Student: The target is a bacterial ribosomal protein eL8/eL30/eS12/Gadd45 domain-containing protein.

Target sequence: MSLNQKIINLLTICTRAGKTVIGFDAVCAELKLKKVFCVLLASDISPKTKKEIDFYCEKAGVNALMTPIEKEEYGKYLGKQAAVIAVCDKGFADKFRSIVSQEEILK

Starting nanobody, numbered sequentially: QVQLQESGGGLVQAGGSLRLSCKASGITFNRYFMTWYRQAPGKERELVALISNGGTAATVDSVKGRFTISRDNVQNTVYLEMNNLKPEDTAVYYCNAEPVLSVEDYWGQGTQVTVSS

The predicted pose of the binder on its target:
């Protein structure tokens, strides 16, 4: 199973469990409520959107994780295109961090 | 020496129920995601249900409302309760354990589920 497929599989399940928030405005609102454990970023996120989400994530003490998955690919599995996805479960967030870290090591 | 032992498979008539168990040893169970996969003949192995170390769980759409995953961290066991079984659920079911903080995972040997019409 590819790393991208592992990310998508976990994210799909996380979403079905009601533990994701999708889209820039909704994610920023959720960050203020301190219920976000990490944020996933699409690989083709615009520089403006990335700068803005990095600011809110830093202020909230939350990791923003760049993933190799484009907005359109997220759209296939989540039902709408998304550049920014909040993960609202600590275990899933920890797992996403370890997956992304493993990909960086293997480069 | 991590060991995952599945049990509870068998032959059942359509509409019936089975409860699969997977007992784990050699791991700190509460630090692992537990997943059930299945593989039907001639098909790729597919994820069926997942439960996080913290108990957050869901299934894939094809078994929604029929299958439930749960875990018992005292008994180091994950369960798959399967109700209203259909012939298309026929497969070998595999238990998978993956630690939260790494990408290394472990597999059981599988248990056969056969659903007759």
């Amino acid at each position: 199973m590819s790393l991208n497929q592992k990310i998508i599989n976990l994210l799909t399940i996380c979403t079905r469990a009601g533990k994701t928030v999708i889209g820039f405005d909704a994610v920023c609102a959720e960050l203020k409520l301190k219920k976000v454990f990490c944020v996933l970023l699409a690989s083709d996120i615009s520089p403006k959107t990335k700068k803005e989400i990095d600011f809110y994530c830093e202020k909230a003490g939350v990791n923003a994780l760049m993933t190799p998955i484009e907005k359109e690919e997220y759209g296939k599995y989540l039902g709408k295109q998304a550049a920014v996805i909040a993960v609202c479960d600590k275990g899933f967030a920890d797992k996403f961090r370890s997956i992304v870290s493993q990909e960086e090591i293997l480069k | 020496q991590v060991q995952l032992q599945e049990s509870g498979g068998g032959l059942v008539q359509a509409g019936g129920s089975l409860r699969l168990s997977c007992k784990a040893s050699g791991i700190t169970f509460n630090r692992y995601f537990m997943t059930w996969y299945r593989q039907a003949p001639g098909k790729e192995r597919e994820l069926v249900a997942l439960i996080s170390n913290g108990g957050t769980a869901a299934t894939v759409d094809s078994v929604k409302g029929r299958f439930t995953i749960s875990r018992d961290n005292v008994q180091n066991t994950v369960y798959l309760e399967m109700n209203n079984l259909k012939p298309e659920d026929t497969a070998v079911y595999y238990c998978n354990a993956e630690p939260v903080l790494s990408v290394e995972d472990y597999w059981g040997q599988g248990t056969q589920v056969t659903v007759s019409s």

Tutor: Every structure and binding outcome here comes from computation, not measurement.

Student: Could E98D+D105E in the nanobody's CDR3 weaken the interaction?

Tutor: Unlikely; it is predicted to strengthen it. D98 keeps the salt bridges to target K6 and K95, while E105 forms one with K6 that D105 lacks, plausibly through its longer reach. Framework D61 also settles against target R16. This becomes the working design.

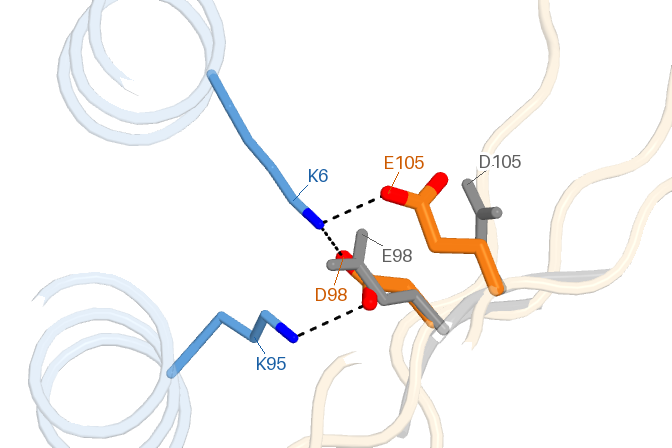
E98D+D105E beside target K6 and K95, with old side chains gray, new ones orange and target residues blue. Throughout, dashed lines are the polar contacts of just the one model drawn; the discussion ignores those that don't recur across predictions.

Student: How does T59I+V100G fare against the working design?

Tutor: Far worse, with no reliable binding mode predicted. In CDR2, T59 only grazes target I13 and R16, but V100 rests on target D94 and hydrogen-bonds to S98 through its backbone. Glycine removes that side chain and may loosen CDR3.

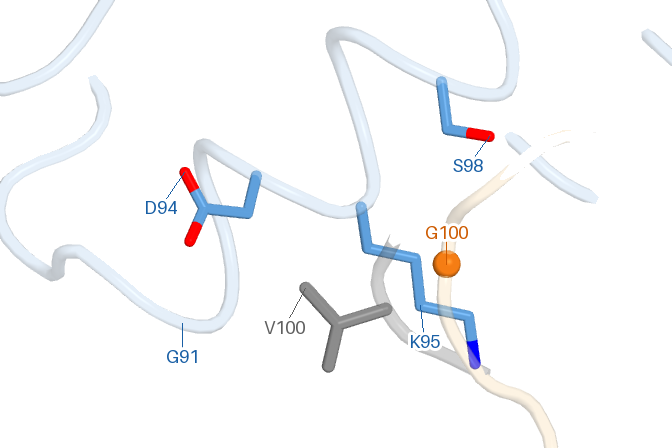
V100G near target G91, D94, K95 and S98.

Student: Does A57G+A58N+L101T do anything to binding?

Tutor: Yes, it strengthens predicted binding. A58 simply leans on target R16 and A17, whereas N58 hydrogen-bonds to both the side chain and backbone of R16. Binder T59 adds a backbone bond to R16, and L50 reaches target L10. These gains seem to outweigh T101 losing leucine's contact with target D94, and binder K64 nearing the like-charged R16. G57 makes little contact. All three replacements join the working design.

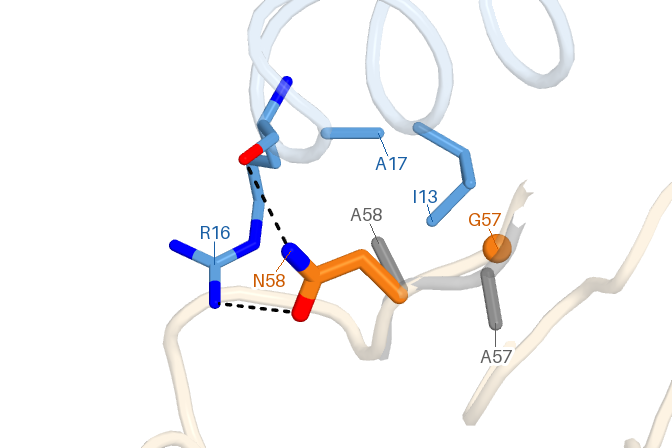
A58N and A57G near target I13, R16 and A17.

Student: Would you classify F33L+S102D as affinity-enhancing, affinity-reducing or neutral?

Tutor: Strongly affinity-reducing in the prediction, which finds no convincing complex. F33 in CDR1 lies against target L10, G91, F92 and K95, a surface leucine may cover poorly. S102 only brushes the target, but adding a charge there could also contribute.

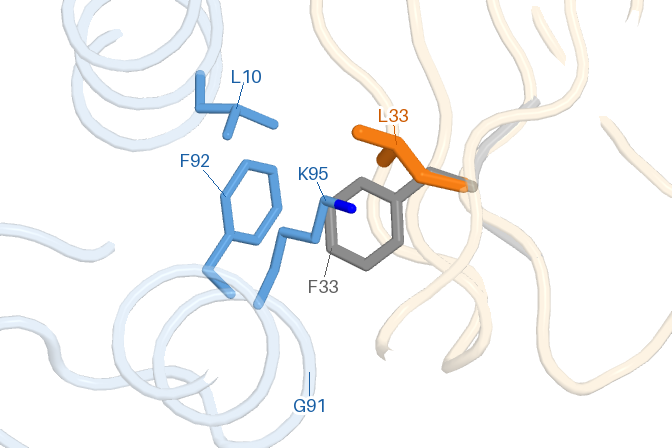
F33L overlaid on the earlier pose, with target L10, G91, F92 and K95.

Student: How's binding affected by L50I+T56M?

Tutor: Very negatively, as modelled; the docking becomes uncertain. L50 fits against the target's hydrophobic L10, I13 and F92, while T56 touches F92 and hydrogen-bonds to D89. Isoleucine branches differently and methionine lacks the hydroxyl, so either could spoil the CDR2 fit.

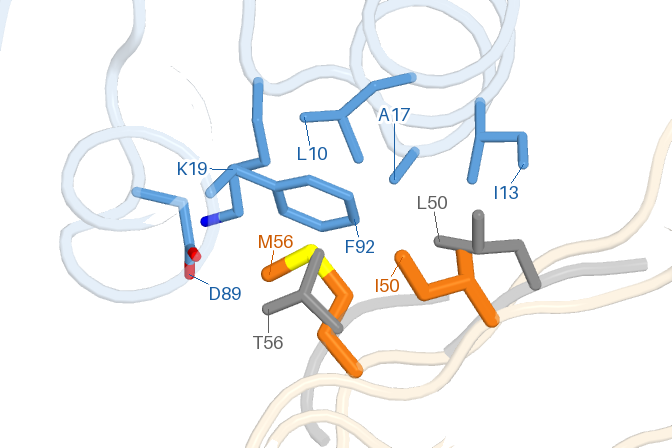
T56M and L50I with target L10, I13, A17, K19, D89 and F92.

Student: Does T56V+E105W tend to improve or spoil binding?

Tutor: It is expected to spoil it badly. V56 touches target K19, D89 and F92 but cannot hydrogen-bond to D89. W105 lies against target M1 and K6, giving up the K6 salt bridge. Nonpolar contact apparently does not repay the lost polar bonds.

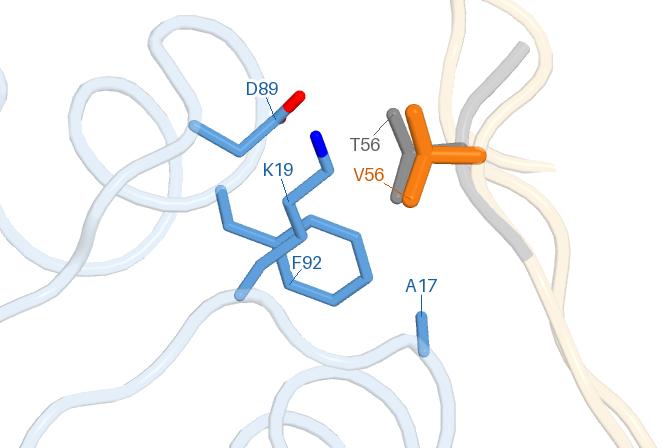
T56V beside target A17, K19, D89 and F92.

Student: Could N58D+V100N weaken the interaction?

Tutor: Yes, it likely does. D58 gains a salt bridge to target R16 but loses asparagine's hydrogen bonds, including the one to the backbone, where aspartate has no donor to offer. N100 only skims the target, without valine's D94 contact or the backbone bond to S98.

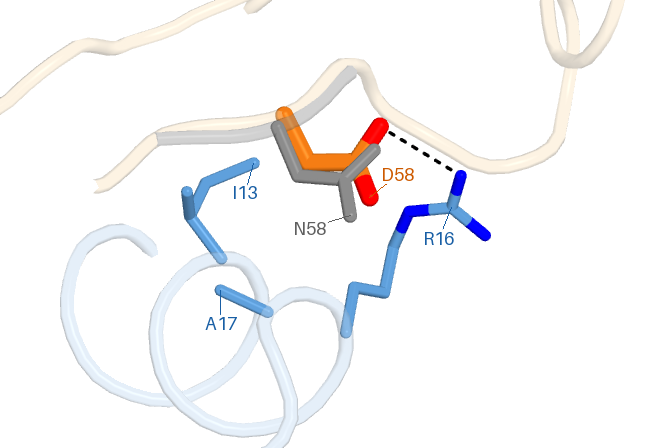
N58D near target I13, R16 and A17.

Student: How does F33I+T101S compare with the working design?

Tutor: Its predicted binding is much poorer, and the nanobody shifts position. Neither I33 nor S101 holds a steady contact, and hydrogen bonds from binder N58 to target R16 and from V100 to target S98 disappear. Since T101 contributes little contact, I suspect the missing ring.

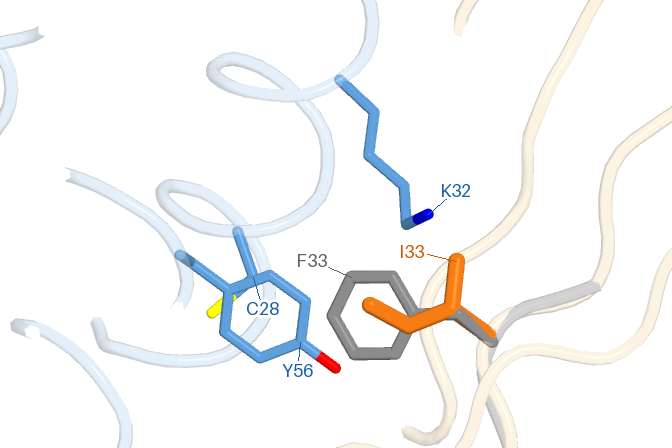
F33I with the old binder overlaid on the new pose, showing target C28, K32 and Y56.

Student: Does L50F+N53L change binding at all?

Tutor: Yes, it greatly weakens modelled binding, leaving no dependable pose. Phenylalanine may crowd the space leucine fills against target L10, I13 and F92. N53 in CDR2 hardly reaches target G91, so its role is unclear.

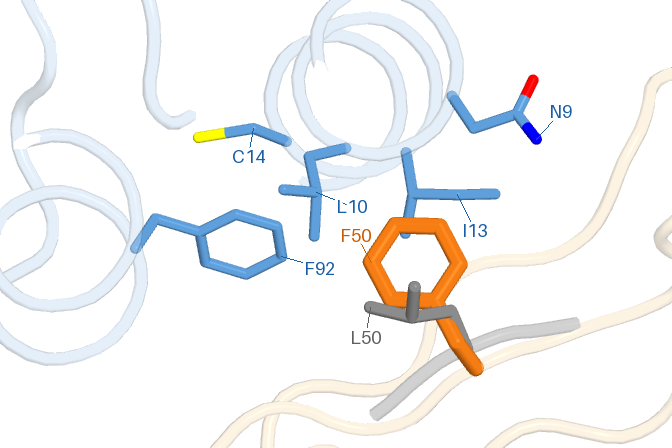
L50F overlaid on the earlier pose, with target N9, L10, I13, C14 and F92.

Student: Is F33Y+L50W affinity-enhancing, affinity-reducing or neutral?

Tutor: Sharply affinity-reducing, by prediction, with no trustworthy placement. Both original residues touch target L10 and F92, so an added hydroxyl and a bulky indole may overfill the same patch.

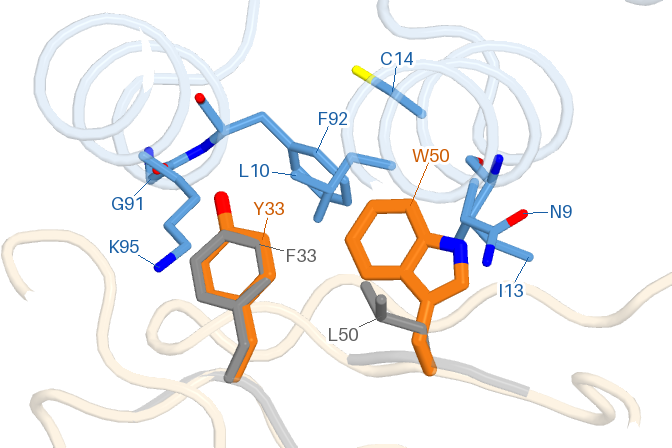
F33Y+L50W overlaid on the earlier pose, with target N9, L10, I13, C14, G91, F92 and K95.

Student: What is the effect of N53Y+E105Y?

Tutor: Strongly negative for predicted binding. Y53 does gain a closer fit to target G91 and a hydrogen bond to D94. However, Y105 merely grazes target K6 and K95, and binder D98 also loses its K6 bridge. Leaving that lysine without its acidic partners probably costs more than Y53 adds.

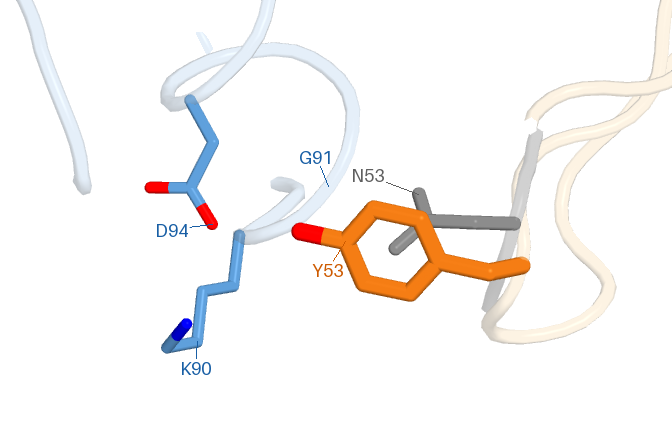
N53Y near target K90, G91 and D94.

Student: Would N58K+T59E improve or spoil binding?

Tutor: It should spoil it severely; no credible arrangement emerges. N58 and the T59 backbone both hydrogen-bond to target R16. Lysine removes the amide and brings positive charge toward that arginine, which the neighboring glutamate apparently cannot offset.

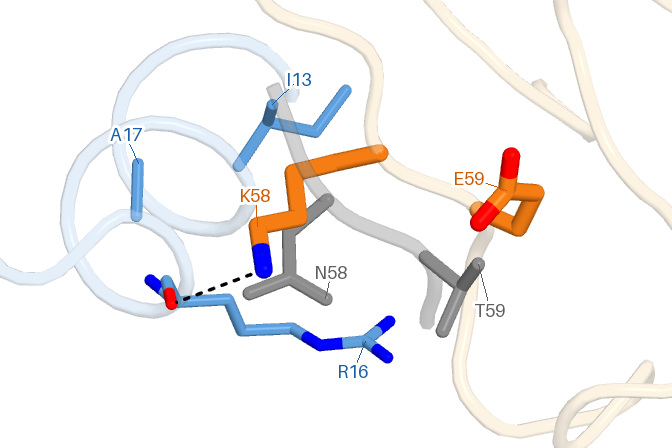
N58K+T59E beside target I13, R16 and A17.

Student: Could T59E+P99W weaken the interaction?

Tutor: Yes, it likely weakens it greatly. E59 and W99 retain the backbone bonds to target R16 and K95, respectively, but binder N58 loses its bond to the R16 side chain. That alone hardly explains so large a drop. Proline may help shape CDR3.

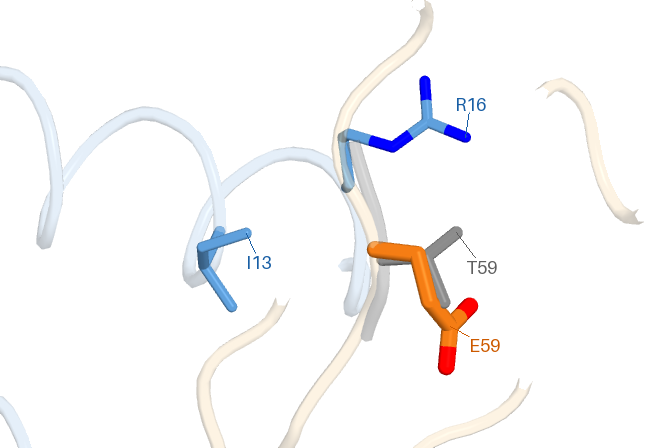
T59E near target I13 and R16.

Student: Briefly, how does the F33T+N53Q+T56R mutant fare?

Tutor: Far worse than the working design, with no well-defined complex predicted. Threonine cannot span the ring's footprint on target L10, G91, F92 and K95, and arginine is much bulkier than the T56 that bonds to target D89. Q53 replaces a marginal contact. Their effects cannot be separated.

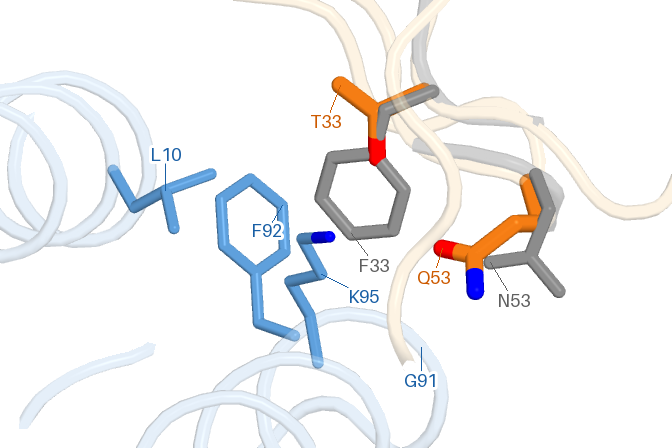
F33T and N53Q overlaid on the earlier pose, with target L10, G91, F92 and K95.

Student: Does L50F+N58T do anything to binding?

Tutor: Yes, computed binding falls steeply and the pose becomes unreliable. F50 again puts a ring where leucine meets target L10, I13 and F92, while T58 may be too short to reproduce asparagine's bonds to target R16.

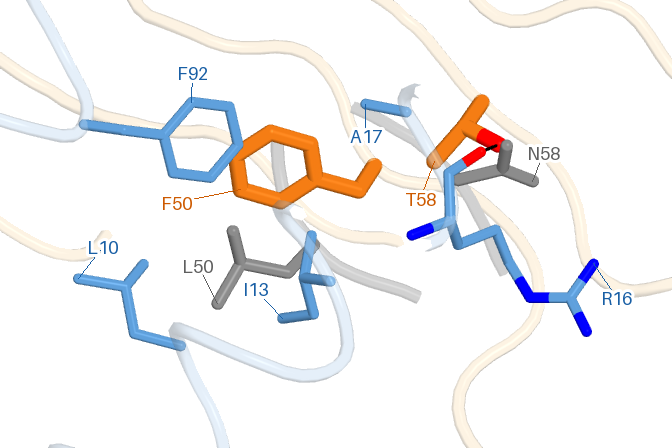
N58T and L50F with target L10, I13, R16, A17 and F92.

Student: How would you classify L50H+S102T?

Tutor: As heavily affinity-reducing in the model, which cannot place the nanobody with certainty. Histidine brings a polar ring to leucine's hydrophobic site. S102T looks milder, since serine only skims target K95, S98 and Q102, but it cannot be ruled out.

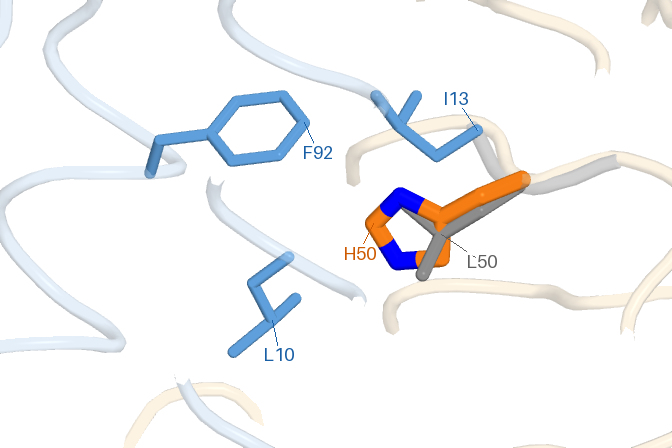
L50H overlaid on the earlier pose, with target L10, I13 and F92.

Student: How's binding affected by N53D+V103L?

Tutor: Positively, according to the prediction. In the working design V103 touches target Q102; the longer leucine also reaches I99. The backbone bond to target S98 passes from binder V100 to T101 and S102. D53 remains at the fringe of target G91, so the CDR3 fit is the likelier explanation. Both replacements are carried forward.

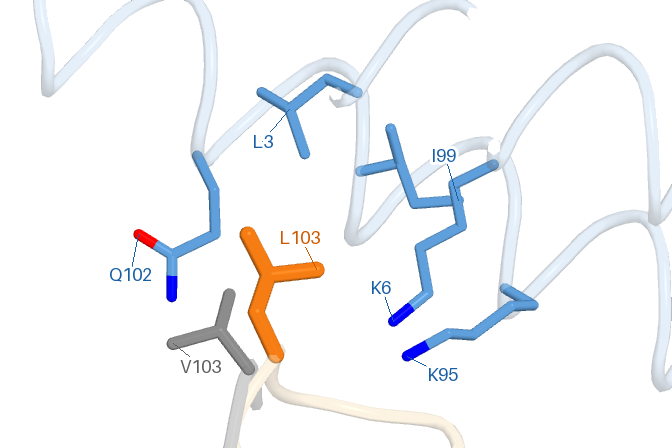
V103L near target L3, K6, K95, I99 and Q102.

Student: Does N58V+L103K tend to improve or spoil binding?

Tutor: It is predicted to spoil it greatly, with no settled binding mode. Valine cannot make asparagine's hydrogen bond to the target R16 backbone, and lysine puts a charge where leucine meets target I99 and Q102.

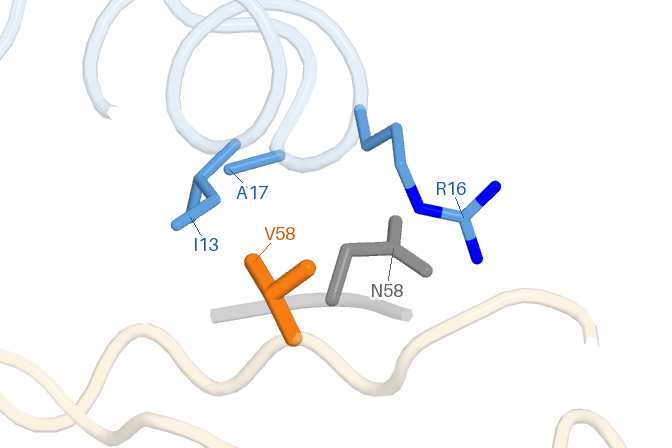
N58V beside target I13, R16 and A17.

Student: Which design is best overall?

Tutor: The one carrying N53D+A57G+A58N+E98D+L101T+V103L+D105E. Its interface is modelled with confidence, and its predicted binding is far better than the starting nanobody's.

Final sequence: QVQLQESGGGLVQAGGSLRLSCKASGITFNRYFMTWYRQAPGKERELVALISDGGTGNTVDSVKGRFTISRDNVQNTVYLEMNNLKPEDTAVYYCNADPVTSLEEYWGQGTQVTVSS

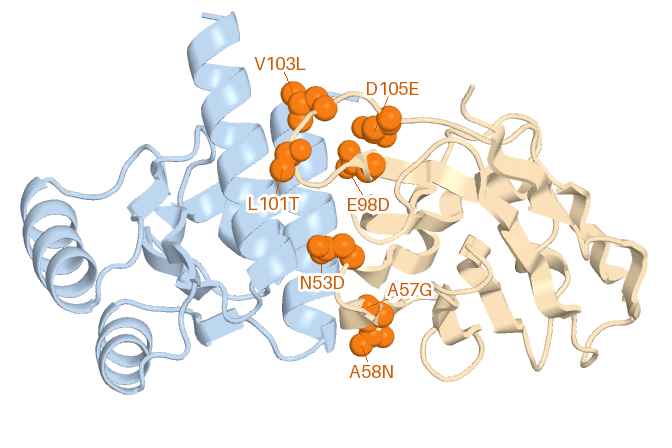
The final complex, with the target pale blue, the binder pale orange and side chains that differ from the start as orange spheres.

Student: What does this target want from a binder?

Tutor: The predictions favor a closely fitted hydrophobic center: binder F33 and L50 against target L10 and F92, with L47 and L50 covering I13. Around it they favor specific polar partners. Binder T56 offers a hydroxyl to target D89, N58 an amide to the R16 backbone, and D61 an acid to the R16 side chain. Acidic D98 and E105 pair with target K6, and D98 also with K95. In CDR3, the backbone at 99, 101 and 102 bonds to target K95 or S98, while V100 rests on D94 and L103 reaches I99 and Q102.

The predictions argue against reshaping 33 or 50, removing the hydroxyl at 56, exchanging the asparagine at 58 or valine at 100, or putting lysine at 103 or an aromatic at 105. Because every mutant combines replacements, these preferences remain inferences, best supported where they recur with different partners, as at 33, 50, 56 and 58.